# Redesigning a minibinder against a DUF2958 protein

The surface this binder covers is made mostly of loops, with a little strand, and mixes exposed hydrophobic side chains with charged ones. It belongs to a DUF2958 domain-containing protein from Bacillota, of which our sequence may be one domain.

Target: MKLITKELEKLFEKYPIGSQDGLAGKAKVIAKFFNPTGVGTWIITEGNKLENGDYEMFGYCHLGDDEMAELGYVMLSELENLKLPFGLKVERDLYMPKDCDLIQAMKTTGITPPSYMLEDYEKEQNNDNMDYDY

Starting binder, 77 residues: QFSSASQEIIELIKQQAKSRKMTLNVNENNEFTLSYDDDDDDDDPDDPEYKELQRERRLFIQVTVPILFILTLLALQ

A model of the two together, with the target as the first chain:
């Protein structure tokens, strides 16, 4: 299946690499990619289109273990070239909620958000001036 | 080698793959591959007909992949 649509190209233009630094779990999701044969989920929040037509993407990479899952970089070509059982390929979730943030996407995927991400999410909600820099 | 019962299951899977515009191949070593028959990169991925086809393909893959693993194990006996 085609992983990048014209609509997703517009979202990548809106959210280039670095554009959502500091948002953590509040970062908006561009797309979710998944392995249809088993474990493997990539929840993408930022990306740059390269001159060769590839995409450098940033998001939450979950390969079946909540403790090993982390934010990181993945190339579109790396997903397209993954060798899955029986010659199958990575697919794009067509039913992801509109305007969802990273924590919402994790919860709808059945991924437990890491504690550090929830703590940052709560600190941004409960911002107090005790840490305020003069 | 596949038994007569396994061959009947393989032919059923081939028929079901064809209705979803997919092909099940079996090579000389009794290894399975599934592929999509559509080679038109101009398909609109947001087209409702395309989305429904991909939904049907996803459900088919979810059921079929475990069956292909079982058939592969049976062929090793």
């Amino acid at each position: 299946m085609k992983l990048i649509t014209k609509e997703l190209e517009k979202l990548f233009e809106k959210y280039p690499i670095g554009s959502q630094d500091g948002l953590a779990g509040k970062a908006k999701v561009i797309a979710k990619f998944f392995n249809p044969t088993g474990v493997g989920t990539w929840i993408i929040t930022e990306g740059n289109k390269l001159e060769n037509g590839d995409y450098e993407m940033f998001g939450y990479c979950h390969l079946g273990d909540d403790e090993m899952a982390e934010l990181g970089y993945v190339m579109l070509s790396e997903l397209e070239n993954l060798k899955l059982p029986f010659g199958l390929k990575v697919e794009r979730d067509l039913y992801m909620p509109k305007d969802c943030d990273l924590i919402q996407a994790m919860k709808t995927t059945g991924i437990t958000p890491p504690s550090y991400m929830l703590e940052d999410y709560e600190k941004e909600q409960n911002n107090d001036n005790m840490d305020y820099d003069y | 080698q596949f038994s007569s019962a396994s061959q009947e299951i393989i032919e059923l899977i081939k028929q079901q793959a064809k209705s979803r515009k997919m092909t099940l191949n079996v090579n000389e070593n009794n290894e399975f591959t599934l592929s999509y028959d559509d080679d038109d990169d101009d398909d609109d991925p947001d087209d409702p007909e395309y989305k429904e086809l991909q939904r049907e393909r996803r459900l088919f893959i979810q059921v079929t992949v475990p069956i292909l693993f079982i058939l592969t194990l049976l062929a090793l006996q």

At the outset, the binder's second strand runs along the target's F86 and L88, while its second helix reaches from there to the target's L94. Every structure and outcome here is computed and awaits experimental confirmation. Each variant makes replacements in the binder and is compared with the incumbent, the best design so far.

## Q16E

Q16, in the first helix, has no lasting contact with the target. Is the binder with Q16E weaker or stronger?

Much weaker, by prediction, with no reliable bound arrangement. The contacts don't explain this, though the added charge might disturb the binder's own fold. The starting design stays.

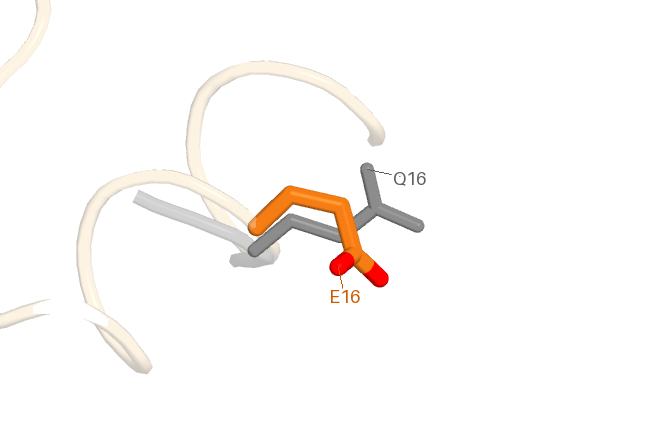
Q16E is overlaid on the earlier pose, old side chain gray and new orange, with no target residue (blue in these close-ups) near enough to draw. Here and below, any dashes link polar atoms that lie close in one sampled model; a bond that most other predictions lack is treated as absent in the text.

## L34V/I61T/F69Y

Strand residue L34 forms a backbone hydrogen bond with target F86 and rests on target L88. In the second helix, I61 meets the target's P36 and L88, and F69 its P85 and F86. Does L34V/I61T/F69Y help or hurt?

It hurts predicted binding badly, leaving no convincing pose. Shortening one side chain and adding hydroxyls at the others probably suits this greasy patch poorly, but we cannot apportion the blame.

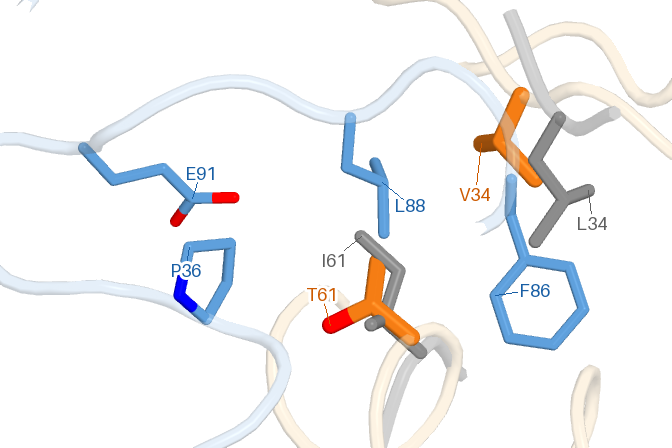
L34V and I61T are shown with target P36, F86, L88 and E91.

## K51V/Q54N/I61V

Along the second helix, K51 grazes the target's L94 and Y95, Q54 lies against its M1 and L94, and I61 against its P36 and L88. Would K51V/Q54N/I61V strengthen the grip?

No, the modelled grip weakens sharply, and the binder finds no dependable placement. Each side chain gets shorter, so lost reach is a plausible cause.

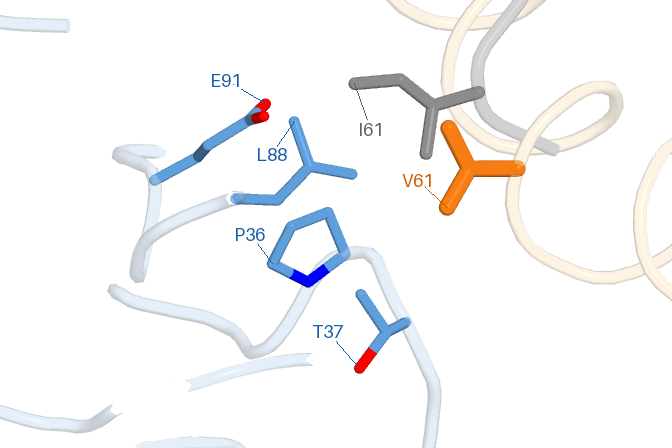
I61V is shown with target P36, T37, L88 and E91.

## E56L

E56 sits in the second helix without engaging the target. What is your call on E56L: keep, cut, or indifferent?

Keep, because predicted binding improves. L56 makes no steady contact either, so the benefit may be indirect, perhaps a better-supported helix. This variant becomes the incumbent.

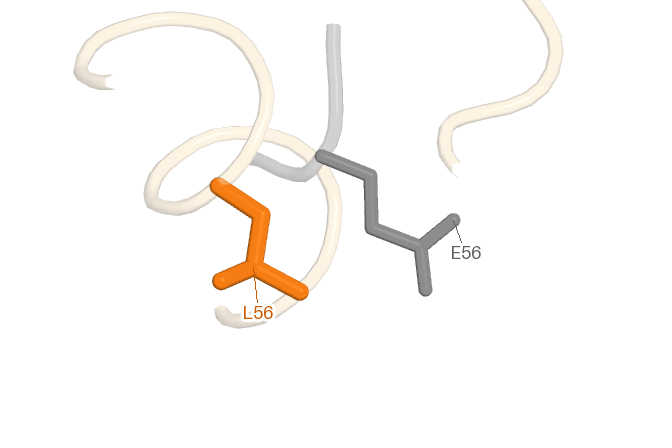
E56L is shown, with no target residue close enough to draw.

## L76N

L76, near the end of the second helix, also has no stable target contact. How might L76N affect recognition of the target?

Predicted recognition suffers greatly. N76 stays clear of the target, yet the pose shifts. Despite some new contacts, including a hydrogen bond from binder Q62 to the backbone of target P36, V65 loses target T37, L68 loses target F86 and F69 loses target P85. Asparagine, polar and a poor helix former, may unsettle this end of the binder.

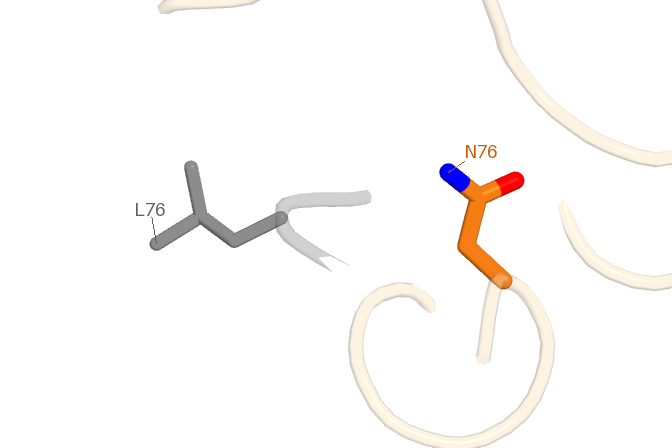
L76N is shown with the old binder overlaid on the new pose and no target residue in range.

## I61L

I61 nestles against the target's P36 and L88. With I61L, is the binder weaker or stronger?

Far weaker in the prediction, which yields no trustworthy pose. Leucine matches isoleucine in size and greasiness but branches farther from the backbone, so this site probably reads shape closely.

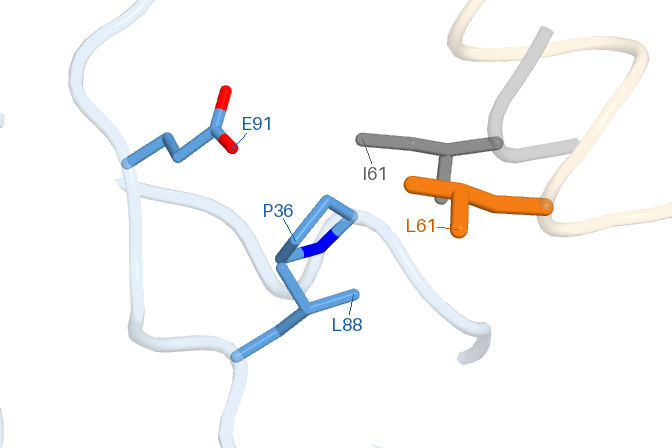
I61L is shown with target P36, L88 and E91.

## D38N/Y50D/P66V

Y50, in the second helix, leans on target L94. Neither D38, in the loop, nor P66, later in that helix, holds a target contact. Does D38N/Y50D/P66V help or hurt?

It helps predicted binding, giving a new incumbent. D50 only brushes target L94, and N38 and V66 remain out of contact. Elsewhere, binder Y36 gains target L88, Q54 gains target F34, and E52 hydrogen-bonds to target Y95. Removing a proline may regularize the helix, although no replacement can claim the credit alone.

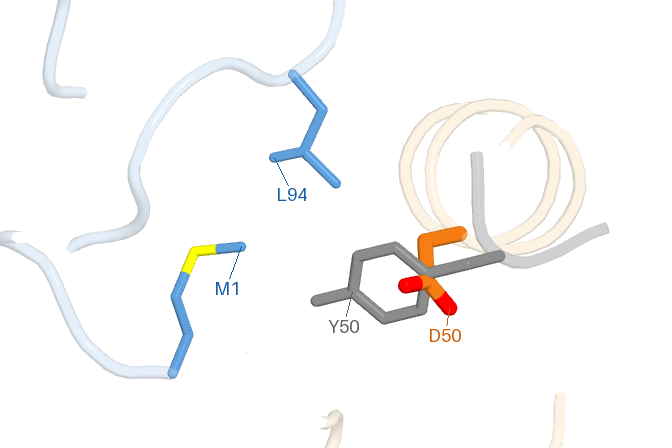
Y50D is shown with target M1 and L94.

## Y36K/Q54L/I61V

Strand residue Y36 contacts the target's L88 and E91, hydrogen-bonding to the latter. Q54 now lies against the target's F34 and L94 and hydrogen-bonds to its E91 and the backbone of its R92 and L94. I61 touches the target's P36, T37 and L88. Would Y36K/Q54L/I61V tighten the hold?

No, the computed hold is far weaker, with no credible pose. Lysine might seem a match for target E91, but it lacks the ring, and leucine cannot reproduce glutamine's hydrogen bonds. Any of the three replacements could contribute.

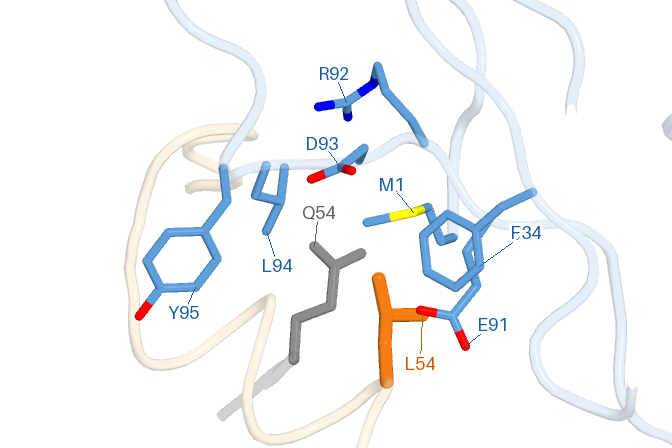
Q54L is overlaid on the earlier pose beside target M1, F34 and E91 through Y95.

## A75K

A75, late in the second helix, has no persistent target contact. Do we keep A75K, cut it, or shrug?

Shrug: predicted binding is flat, and the incumbent stays. K75 makes no contact, which may be why its charge is tolerated. Binder T33 picks up target F86, and D43 the target's M1 and L94, without evident benefit.

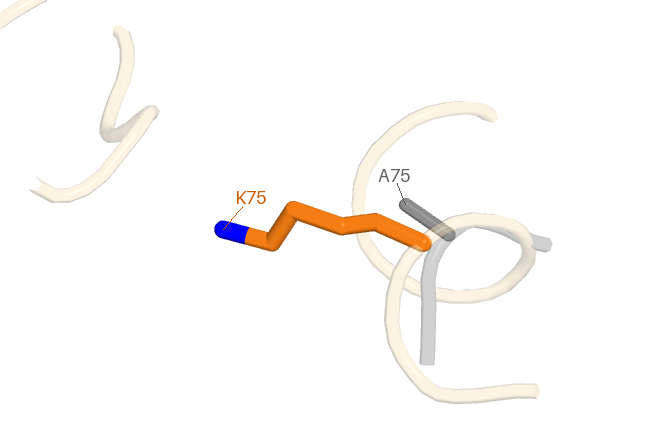
A75K is shown, with no target residue near enough to appear.

## S4P/S19L/T64V

S4 and S19 in the first helix, and T64 in the second, all lack steady target contacts. What does S4P/S19L/T64V do to recognition?

Predicted recognition improves, and this variant takes over as incumbent. None of the new residues engages the target, and binder Y36 even loses target L88. Trading small polar side chains for nonpolar ones may firm up the fold, but the contacts offer no explanation.

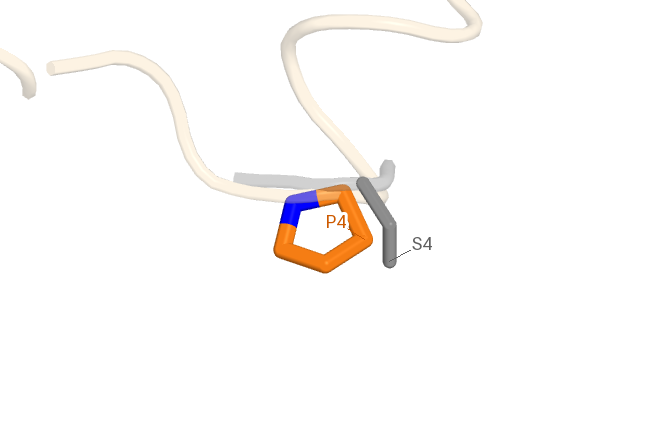
S4P is shown, with no target residue within drawing range.

## L19E/E52A/Q54H

L19 is out of contact, E52 hydrogen-bonds to target Y95, and Q54 bonds to the target's E91, R92 and L94. Weaker or stronger with L19E/E52A/Q54H?

Much weaker, as modelled. E19 makes no contact, A52 merely skims target Y95, and H54 touches the target's M1 and L94 without the hydrogen bonds. Binder K51 also loses target L94, and I61 loses target T37. The vanished polar network is a likely cause, though E19 could matter too.

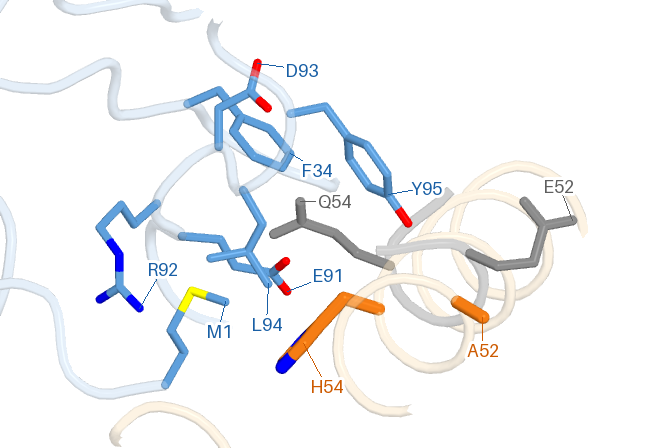
Q54H and E52A are shown with target M1, F34 and E91 through Y95.

## P45D/R55Y/L59K

Loop residue P45 lightly touches target L94. In the second helix, R55 rests on target Y95 and L59 has no steady partner. Is P45D/R55Y/L59K a help or a hindrance?

Neither, by prediction, so the incumbent stands. Y55 preserves the contact with target Y95, and K59 makes none. D45 approaches the like-charged target E7, while binder D46 loses its salt bridge to target K98 and K51 its backbone bond to target Y95. This edge seems forgiving, unless gains and losses cancel.

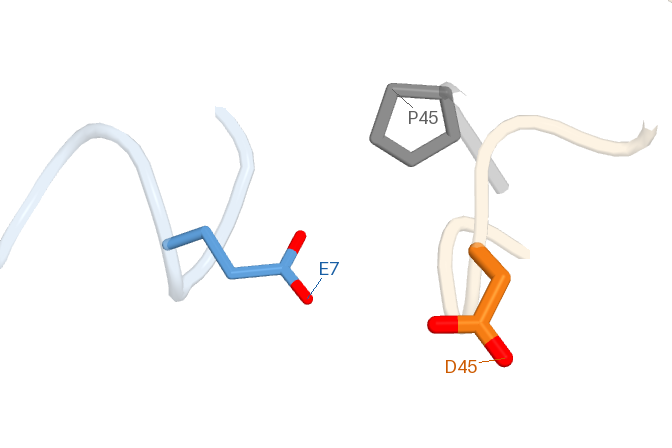
P45D is shown with target E7, the old binder overlaid on the new pose.

## Y36F/D43N/Q54E

Y36 hydrogen-bonds to target E91, as does Q54. Loop residue D43 touches target M1 and forms a salt bridge with target R92. Would Y36F/D43N/Q54E strengthen the grip?

No, the predicted grip weakens greatly and the pose moves. F36 and N43 disengage, and E54 only grazes target L94. Binder F69 regains the target's P85 and F86, but D46, K51 and R55 lose contacts. Plausibly, removing the hydroxyl and placing an acid near target E91 both cost, as may neutralizing D43.

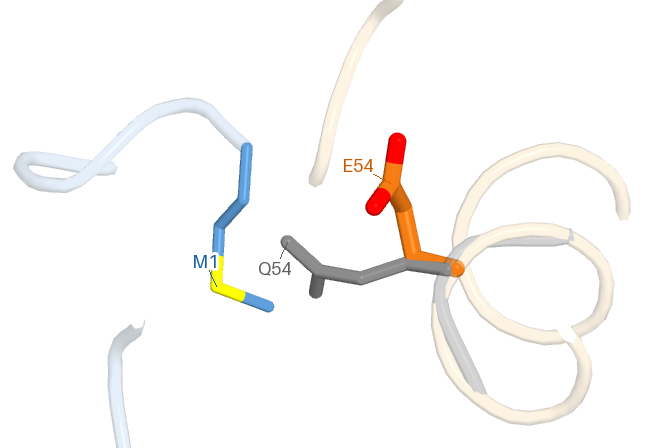
Q54E is shown with target M1, the old binder overlaid on the new pose.

## L34F

Binder L34 bonds through its backbone to target F86 and lays its side chain on target L88. Your call on L34F: keep, cut, or indifferent?

Indifferent, since predicted binding is level, and the incumbent remains. The phenylalanine retains both interactions, and binder T33 gains target F86. There appears to be room for a ring, but no reward.

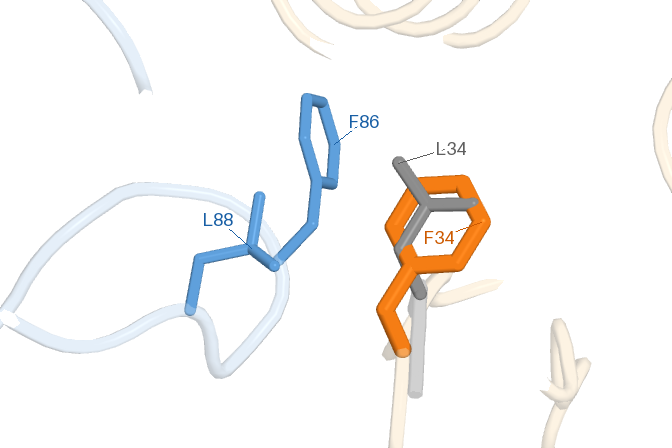
L34F is shown with target F86 and L88.

## L34I

We start again from L34 and its contacts with the target's F86 and L88. How would L34I change recognition?

Predicted recognition looks essentially the same, so we keep the incumbent. I34 holds both interactions and also presses on target F86, while binder Y36 regains target L88. Unlike position 61, this site seems to accept either isomer.

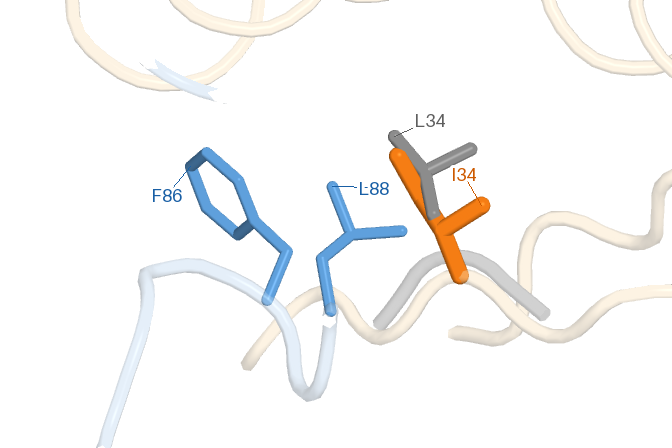
L34I is shown with target F86 and L88.

## F32L/L34G/D39N

In the strand, F32 lies on target F86 and L34 on target L88. Loop residue D39 hydrogen-bonds to the backbone of target M1. Is the binder weaker or stronger with F32L/L34G/D39N?

Far weaker, the prediction says. L32 still reaches target F86, and G34 keeps the backbone bond but abandons target L88. N39 lets go of target M1, and K51 loses its backbone bond to target Y95. New contacts from Y36 to target L88 and V64 to target F86 do not compensate. Glycine may leave a gap and loosen the strand, though it is not tested alone.

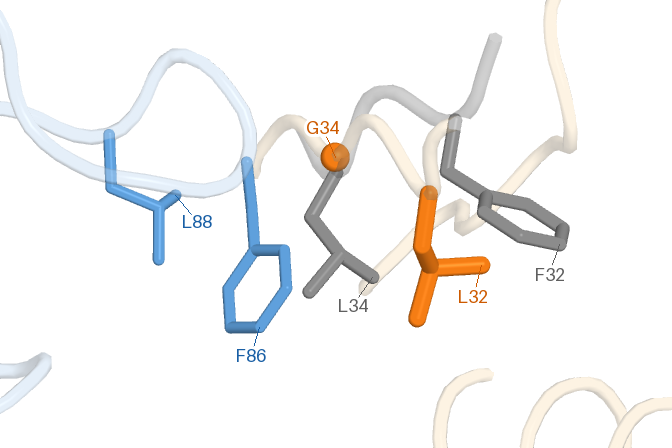
L34G and F32L are shown with target F86 and L88.

## What this target wants

The best design carries S4P/S19L/D38N/Y50D/E56L/T64V/P66V. It is predicted to bind far better than the start, with a confidently modelled interface.

Final binder: QFSPASQEIIELIKQQAKLRKMTLNVNENNEFTLSYDNDDDDDDPDDPEDKELQRLRRLFIQVVVVILFILTLLALQ

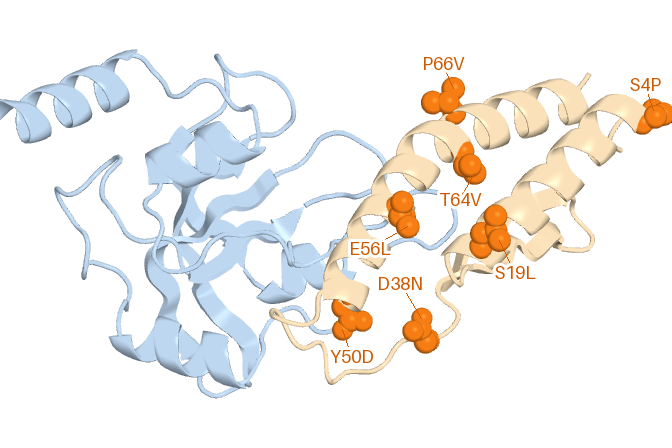
The final complex shows the target in pale blue, the binder in pale orange and side chains changed from the start as orange spheres.

The predictions favor hydrophobic cover for the target's P36, T37, F86 and L88, supplied by binder F32, L34, I61, V65 and L68. Position 34 accepts leucine, isoleucine or phenylalanine with its backbone bond intact. Position 61 prefers isoleucine, with even leucine faring poorly.

They also favor hydrogen-bonding partners for the target's E91 to Y95 loop: binder Y36, E52 and Q54. Every variant replacing Q54 does much worse, though each carries other replacements too. Nearby, binder K51 and R55 lie on target Y95 and R58 on target F34, while the acidic D39, D43 and D46 meet the target's M1, R92 and K98, the last pairing apparently dispensable.

The modelled gains come mostly with replacements that make no direct contact, which suggests supporting the fold while preserving the interface. Avoid stripping the hydrophobic cover or the central hydrogen bonds, and do not assume distant positions are free: Q16E and L76N each carry a large predicted cost.